Designing an antibody Fv against SdhE

The starting design was an antibody Fv set against the largely helical surface of SdhE, an FAD assembly factor from Alphaproteobacteria.

Target sequence: MTSEKLSNRARRLIYQASYTGMKETDLLLGHFAKVHLPDLNDNELDDFEALLKVGDPIIYAWVMEKEPVPMHYNTRVFQLIKKFKKI

Starting design: VH: EVQLQQSGPGLVKPSQTLSLTCAISGDSISSEDSPWNWIRQSPSRGLEWLGRTFIGYFPDNDYAVSVKSRITINPDTSKNQFSLQLNSVTPEDTAVYYCARLNIFEEDKILHFAMDVWGQGTMVTVSS VL: QAVVTQPASVSGSPGQSITISCTGTSSDVLLFNEVSWYQQHPGKAPKLIIYEVSNRASGISYRFSGSKSGNTASLTISGLQAEDEANYYCSSRSYDQSFGGGTKVTVL

Computed backbone of the complex, before any changes:
Amino acid sequence: MTSEKLSNRARRLIYQASYTGMKETDLLLGHFAKVHLPDLNDNELDDFEALLKVGDPIIYAWVMEKEPVPMHYNTRVFQLIKKFKKI
Amino acid sequence: EVQLQQSGPGLVKPSQTLSLTCAISGDSISSEDSPWNWIRQSPSRGLEWLGRTFIGYFPDNDYAVSVKSRITINPDTSKNQFSLQLNSVTPEDTAVYYCARLNIFEEDKILHFAMDVWGQGTMVTVSS
Amino acid sequence: QAVVTQPASVSGSPGQSITISCTGTSSDVLLFNEVSWYQQHPGKAPKLIIYEVSNRASGISYRFSGSKSGNTASLTISGLQAEDEANYYCSSRSYDQSFGGGTKVTVL
């Protein structure tokens, strides 16, 4: 039992975001995941996982404000990703 | 100490299948923290990642676009090894082939990725 | 897809410092937080020396250091020694595990 280690779920999501061999937006989500997922709660991990399933071109269009983000995906996690992109 | 030992034929005829095996000691193919990779190296192309297999957090195989239609990487948990099969080879597939471990490790909740252990290499010549 | 570029060769005299560059063709600087460096002597497999820009692999001399600025990563070898004569490759953990073309280091 370790309270100071990353959960297996967080480790899986960081790997998925980093190494699935996808488009340039996967690199954004991969670097975001390494920095932020350690501090996300389970509900926020759910939100991040849902974003991964949407697909990179769609998420990139939302982050770049080329398309409006649907309310369901306009979460705290999505807003953190937008802030991370501007850095 | 983790070591990777490669085996397989060094000469393959055009249009045939190149098959190599990488045996793992000091670690497990089923490790939740280690994807297992194949890389090749030729004078004309340099180092070129071919693909990987990962049994860990979820089963996944991923292949380089340039070879995706011809490549298969298979883990063998009973023998603690993984294989490379490359179909329909041509002389342009002549290279030294390496297997390598991507070590995924945690330090203070920071996840690190390092391709830290490599096999000895297998020279494969594709020639009539 | 991100591609990294290295100089073909770099030379230095024993005891000097040399630097090898690894420059990305993309302006996305996040790609260079994951640069690794490998040393390869003739007939041998690549050996990891630096991962994640600046972390030395286990057993690697403090003479090897890594850094980045913008879309360029750098490997510096200080106190150059004869055994440092080898090929050096950078790798970016982006699309398809891109490797640089390699830099031959010659010790004069």

Every structure and outcome here was computed, and none was tested by experiment. Binder residues carry H: (heavy) or L: (light) and are numbered sequentially along each chain; residues without a prefix are the target's.

The heavy chain covered the helix bearing R11, I14, Y15 and Y19. H:D33 and H:E106 formed salt bridges with R11, H:L111 and H:F113 supplied hydrophobic packing, and H:R52 hydrogen-bonded to Y15 and the Y19 backbone. The light chain reached K23 and L27, and paired L:E34 and L:E52 with K34. Each candidate was made from, and compared with, the best design so far, called the parent sequence.

1. The binder bearing H:F54H+H:F58E+H:K109R was predicted to stick to the target better than the parent sequence. In CDR-H2, H:H54 kept the packing on Y15 and added a hydrogen bond, while position 58 still only grazed Q16. In CDR-H3, lysine had simply rested on E4. Arginine also reached P38, hydrogen-bonded to the S3 and P38 backbones and formed a salt bridge with D39. Elsewhere, L:E34 gained a hydrogen bond to H31. Arginine's broad charged head plausibly suited this acidic patch, but no substitution was tested alone. All three were carried forward.

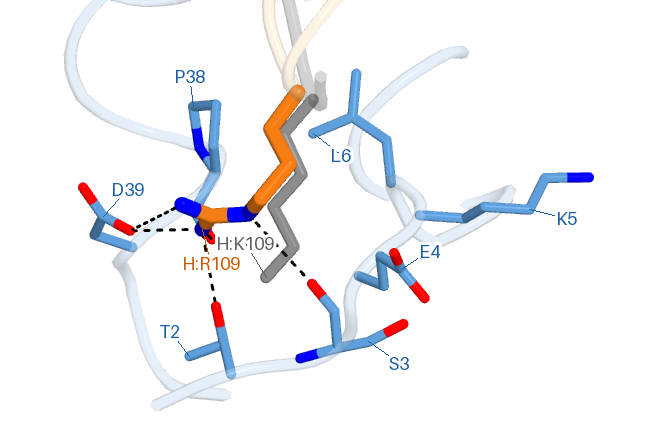
H:K109R near target E4, P38 and D39, with the old side chain gray, the new one orange and target residues blue. The close-ups each come from a single predicted structure, whose polar contacts are dashed; the text follows the consensus of the predictions, so the two can differ.

2. With H:L111D in place, predicted binding was far weaker than for the parent sequence. This CDR-H3 leucine had nestled against L6, R11 and I14, and with aspartate no reliable pose emerged. Burying a short, charged group among hydrocarbon side chains was probably too costly, even with R11 nearby. Leucine stayed.

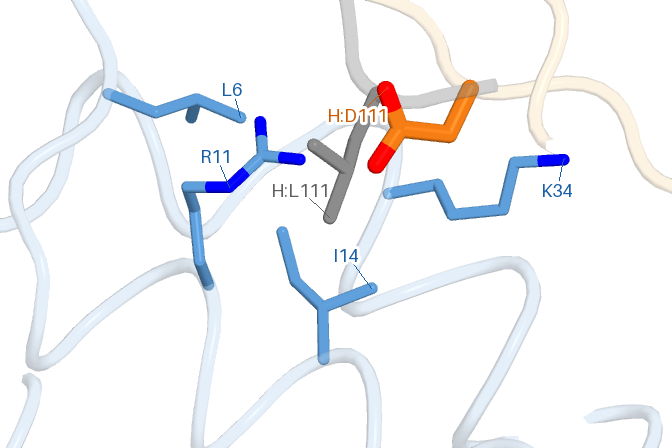
H:L111D with target L6, R11, I14 and K34.

3. With L:Y95F included, the binder was expected to track the parent sequence closely. The CDR-L3 tyrosine had only brushed Y19, G21 and D26, whereas phenylalanine packed on S18 and Y19. However, H:F113 lost I14 and Y15, L:F32 lost a backbone hydrogen bond to H31, and L:R93 approached the like-charged K23. Gains and losses may have cancelled, and the substitution was dropped.

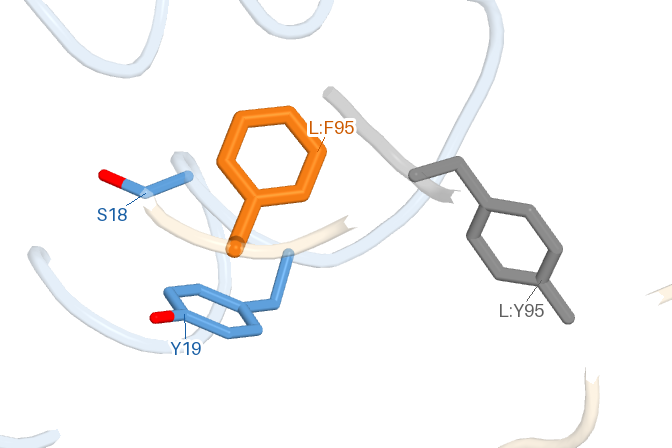
L:Y95F near target S18 and Y19, with the old binder laid onto the new pose.

4. When the binder carried H:Y57W, its predicted affinity rose. The CDR-H2 tyrosine had lain on R12 and Y15; tryptophan kept both and extended to R11, while H:E32 gained a hydrogen bond to N8. The larger ring probably helped by covering more of the helix, since aromatic faces pair well with arginine. This became the parent sequence.

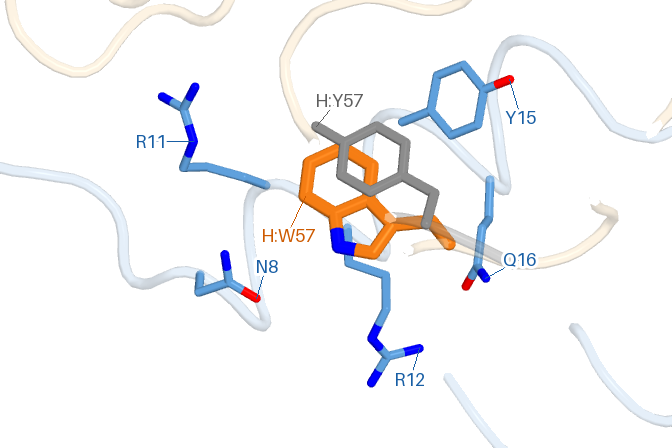
H:Y57W with target N8, R11, R12, Y15 and Q16.

5. The binder bearing L:S94H was predicted to hold the target about as well as the parent sequence. Serine in CDR-L3 had skimmed L27, and histidine merely skimmed K23 as well, while the backbone hydrogen bond from H:E58 to Q16 disappeared. The position seemed too peripheral to matter much, and serine was retained.

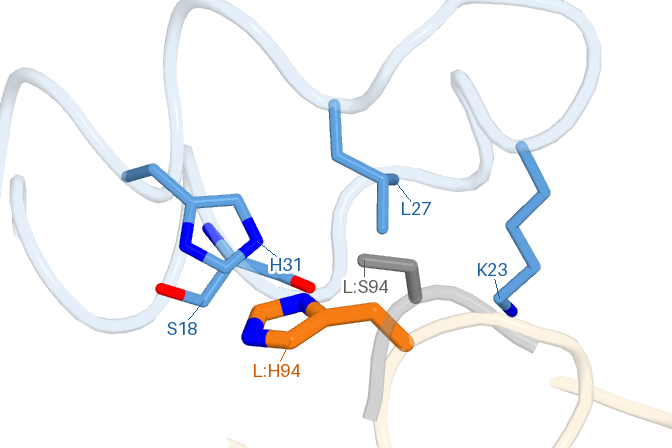
L:S94H near target S18, K23, L27 and H31.

6. With H:R52G in place, modelled binding was far weaker, and no dependable pose was found. In the parent sequence this CDR-H2 arginine touched Y15 and Y19 only lightly, so its contacts did not explain so large a loss. Glycine may have left a cavity or loosened the loop. Arginine was kept.

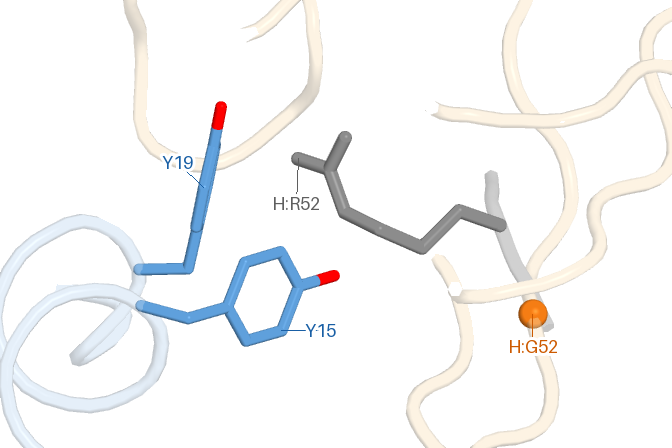
H:R52G beside target Y15 and Y19.

7. With H:E58Q+L:L31W+L:Y95W included, the binder was expected to match the parent sequence. L:W31 packed on L27, where leucine had made no steady contact. L:W95 traded a glancing touch on K23 for packing on G21 and a backbone hydrogen bond to D26. Against this, H:Q58 lost the backbone bond to Q16, and H:E32 lost its bond to N8. The changes may have offset one another, and none was kept.

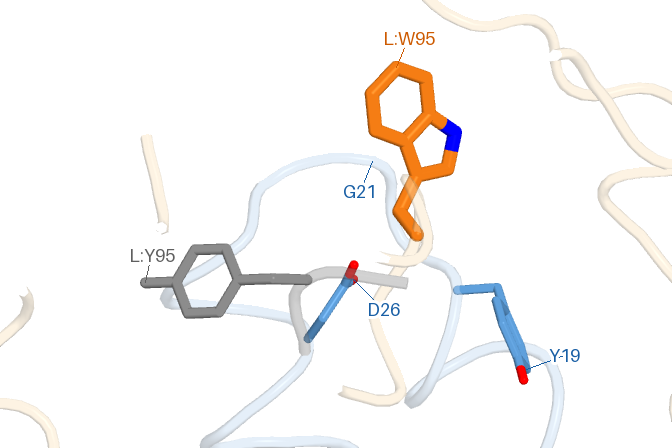
L:Y95W near target Y19, G21 and D26, with the old binder laid onto the new pose.

8. When the binder carried L:Y95W alone, its computed affinity held steady. Tyrosine had grazed K23; tryptophan grazed Y19, G21 and D26 too, and L:D28 came to rest on L27. Such light contacts apparently added little, and the parent sequence stood.

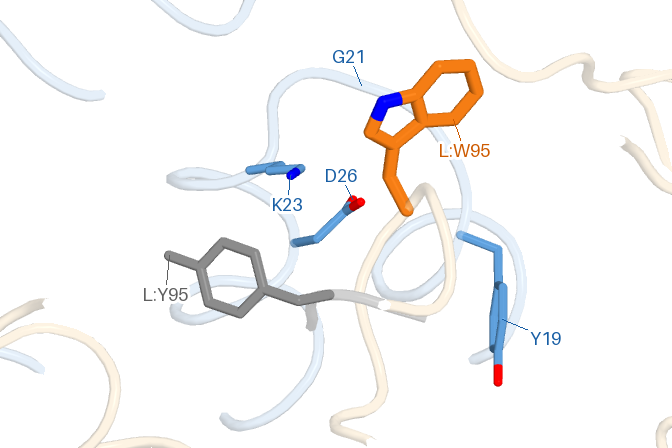
L:Y95W near target Y19, G21, K23 and D26, with the old binder laid onto the new pose.

9. The binder bearing H:D33T+H:E106Y+H:R109K was predicted to stick far worse than the parent sequence. H:T33 still packed on R11 and H:Y106 lay on E4, L6 and P38, but the salt bridges to R11 and the hydrogen bond to the L6 backbone were gone. H:K109 lost arginine's bonds to S3, P38 and D39. The pose shifted, and a new bridge between L:D28 and K23 did not compensate. Lost charge pairing was the likely cause, though the blame could not be apportioned. The set was discarded.

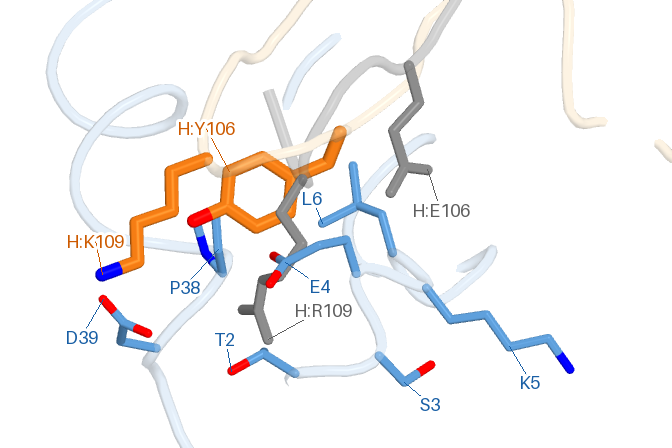
H:E106Y+H:R109K near target E4, L6, P38 and D39.

10. With H:P35T+H:F113Y+L:F32K in place, predicted binding was far weaker. H:T35 packed on Y15 as proline had. H:Y113 kept Y19 and K34 but lost I14, Y15 and S18, while L:K32 gave up phenylalanine's packing on L27 and H31. H:L102 also left Y19. Adding polarity to nonpolar contacts may have done the damage, but no single cause was isolated. None was carried forward.

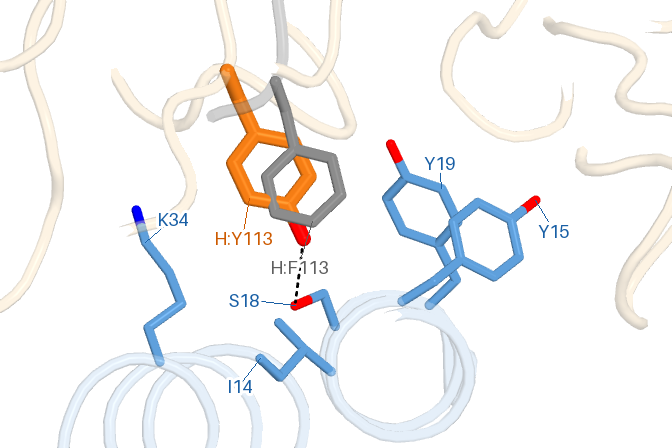
H:F113Y with target I14, Y15, S18, Y19 and K34.

11. With H:L111Y included, the binder was expected to fall far short of the parent sequence. Tyrosine kept I14 but left L6 and R11 for A10, K34, L37 and P38, adding a backbone hydrogen bond with K34. The pose shifted, and H:E106 lost its grip on K5 and the L6 backbone. The ring was probably too bulky for leucine's niche, so the new contacts came at the expense of the original fit. Leucine remained.

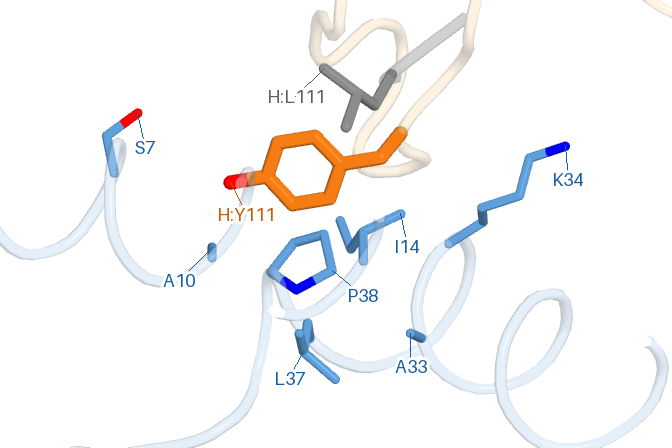
H:L111Y with target A10, I14, K34, L37 and P38.

12. When the binder carried L:S94N, its predicted affinity stayed about level. Asparagine, like serine, only brushed L27, again suggesting a tolerant edge position. It was not adopted.

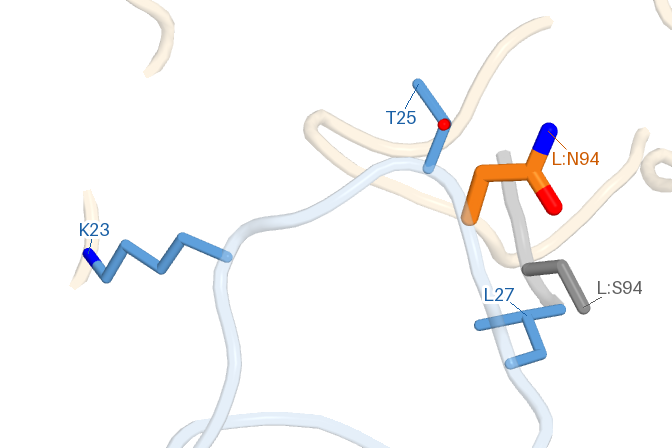
L:S94N near target K23, T25 and L27.

13. The binder bearing H:P35V was predicted to stick better than the parent sequence. Both proline and valine packed on Y15 from CDR-H1, so the contacts offered no explanation. Valine may have fitted the ring more snugly or relaxed the loop. This became the parent sequence.

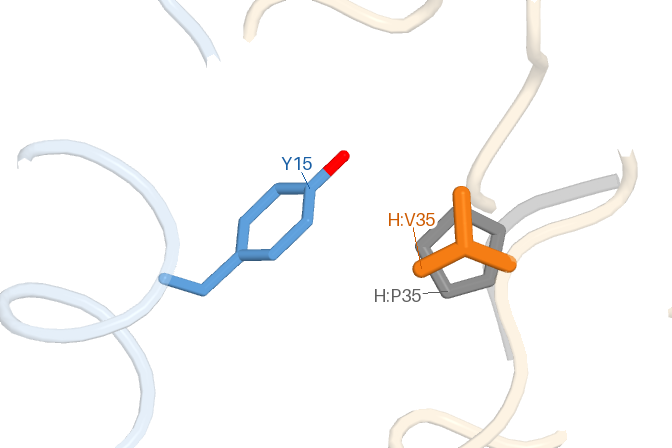
H:P35V beside target Y15.

14. With L:Y95W in place on this new parent sequence, modelled binding was about the same. Tyrosine had no steady contact, and tryptophan packed on T20, apparently too little to matter. Tyrosine stayed.

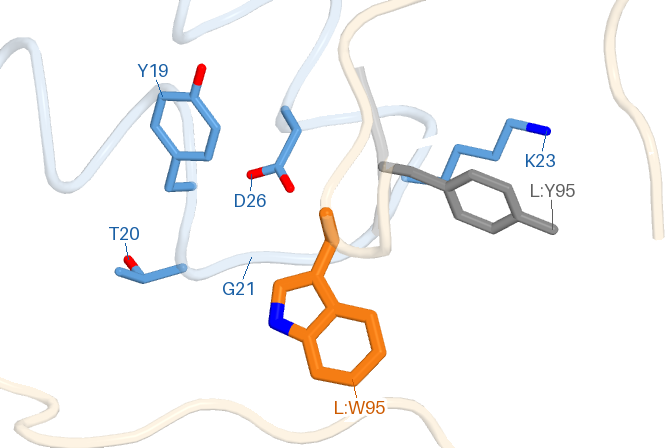
L:Y95W near target Y19, T20, G21, K23 and D26.

15. With H:E58D+H:L102R+H:L111P included, the binder was expected to underperform the parent sequence by a wide margin. H:D58 exchanged the backbone bond to Q16 for packing on Y15 and T20, and H:R102 only grazed Y19, on which leucine had packed. H:P111 kept L6 and I14 but swapped R11 for K34, while H:R109 lost its packing on P38. Disturbed hydrophobic packing in CDR-H3 was a plausible cause, though the effects could not be separated. The set was dropped.

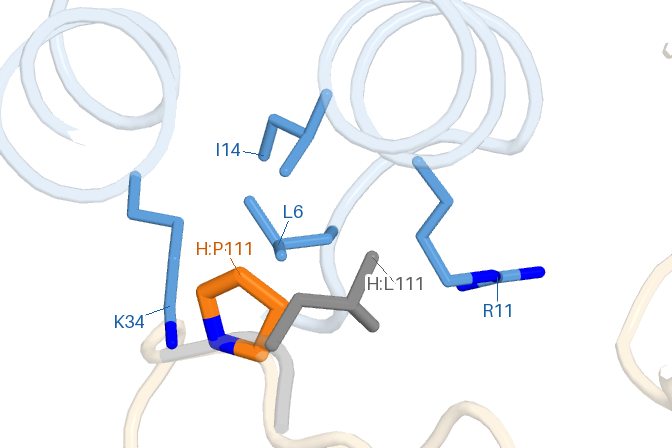
H:L111P with target L6, R11, I14 and K34.

16. When the binder carried H:R52N+H:L111I+L:Y95F, its predicted affinity fell sharply. H:N52 only brushed Y15, losing arginine's packing and backbone hydrogen bond at Y19. H:I111 kept leucine's partners, and position 95 made no steady contact either way. L:D96 gained a salt bridge with K23, but H:E58 lost its bond to Q16 and H:R109 its packing on P38. Given candidate 6, losing arginine was the leading suspect, although isoleucine's different branching could have contributed. None was kept.

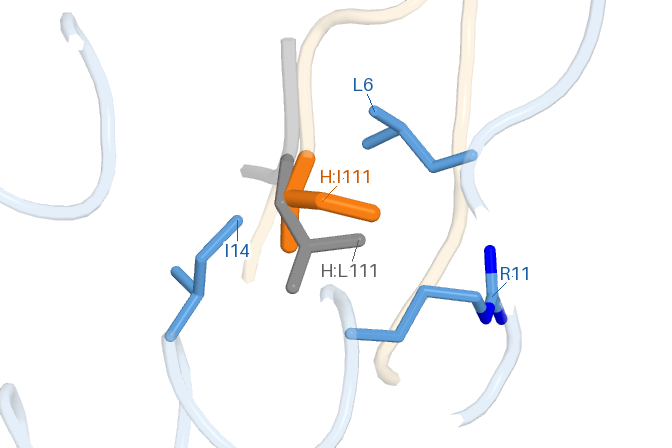
H:L111I with target L6, R11 and I14.

The best design overall was candidate 13, which combined H:P35V+H:F54H+H:Y57W+H:F58E+H:K109R. It was predicted to bind far better than the starting design, with moderate confidence in the modelled interface.

Final design: VH: EVQLQQSGPGLVKPSQTLSLTCAISGDSISSEDSVWNWIRQSPSRGLEWLGRTHIGWEPDNDYAVSVKSRITINPDTSKNQFSLQLNSVTPEDTAVYYCARLNIFEEDRILHFAMDVWGQGTMVTVSS VL: QAVVTQPASVSGSPGQSITISCTGTSSDVLLFNEVSWYQQHPGKAPKLIIYEVSNRASGISYRFSGSKSGNTASLTISGLQAEDEANYYCSSRSYDQSFGGGTKVTVL

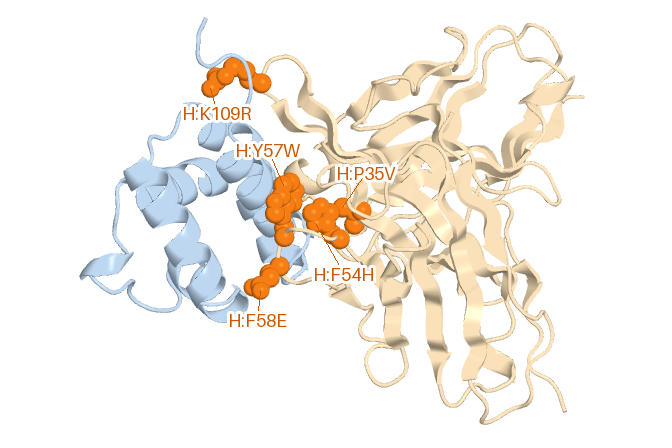
The final complex, with the target pale blue, the binder pale orange and side chains that differ from the start as orange spheres.

The predictions favored close nonpolar packing along the target's R11 to Y19 helix, flanked by complementary charges. Single substitutions supported tryptophan at H:57 over R11, R12 and Y15, valine at H:35 against Y15, leucine at H:111 against L6, R11 and I14, and arginine at H:52 beside Y19. Combined substitutions suggested, less firmly, keeping H:F113 and H:L102 on Y19, acidic H:D33 and H:E106 at R11, and H:R109 at D39. L:E34 and L:E52 paired with K34 but were never varied, while L:S94 and L:Y95 tolerated the changes tried without predicted gain. The predictions argued against charge or extra bulk at H:111, a short side chain at H:52, and trading salt bridges for loose packing.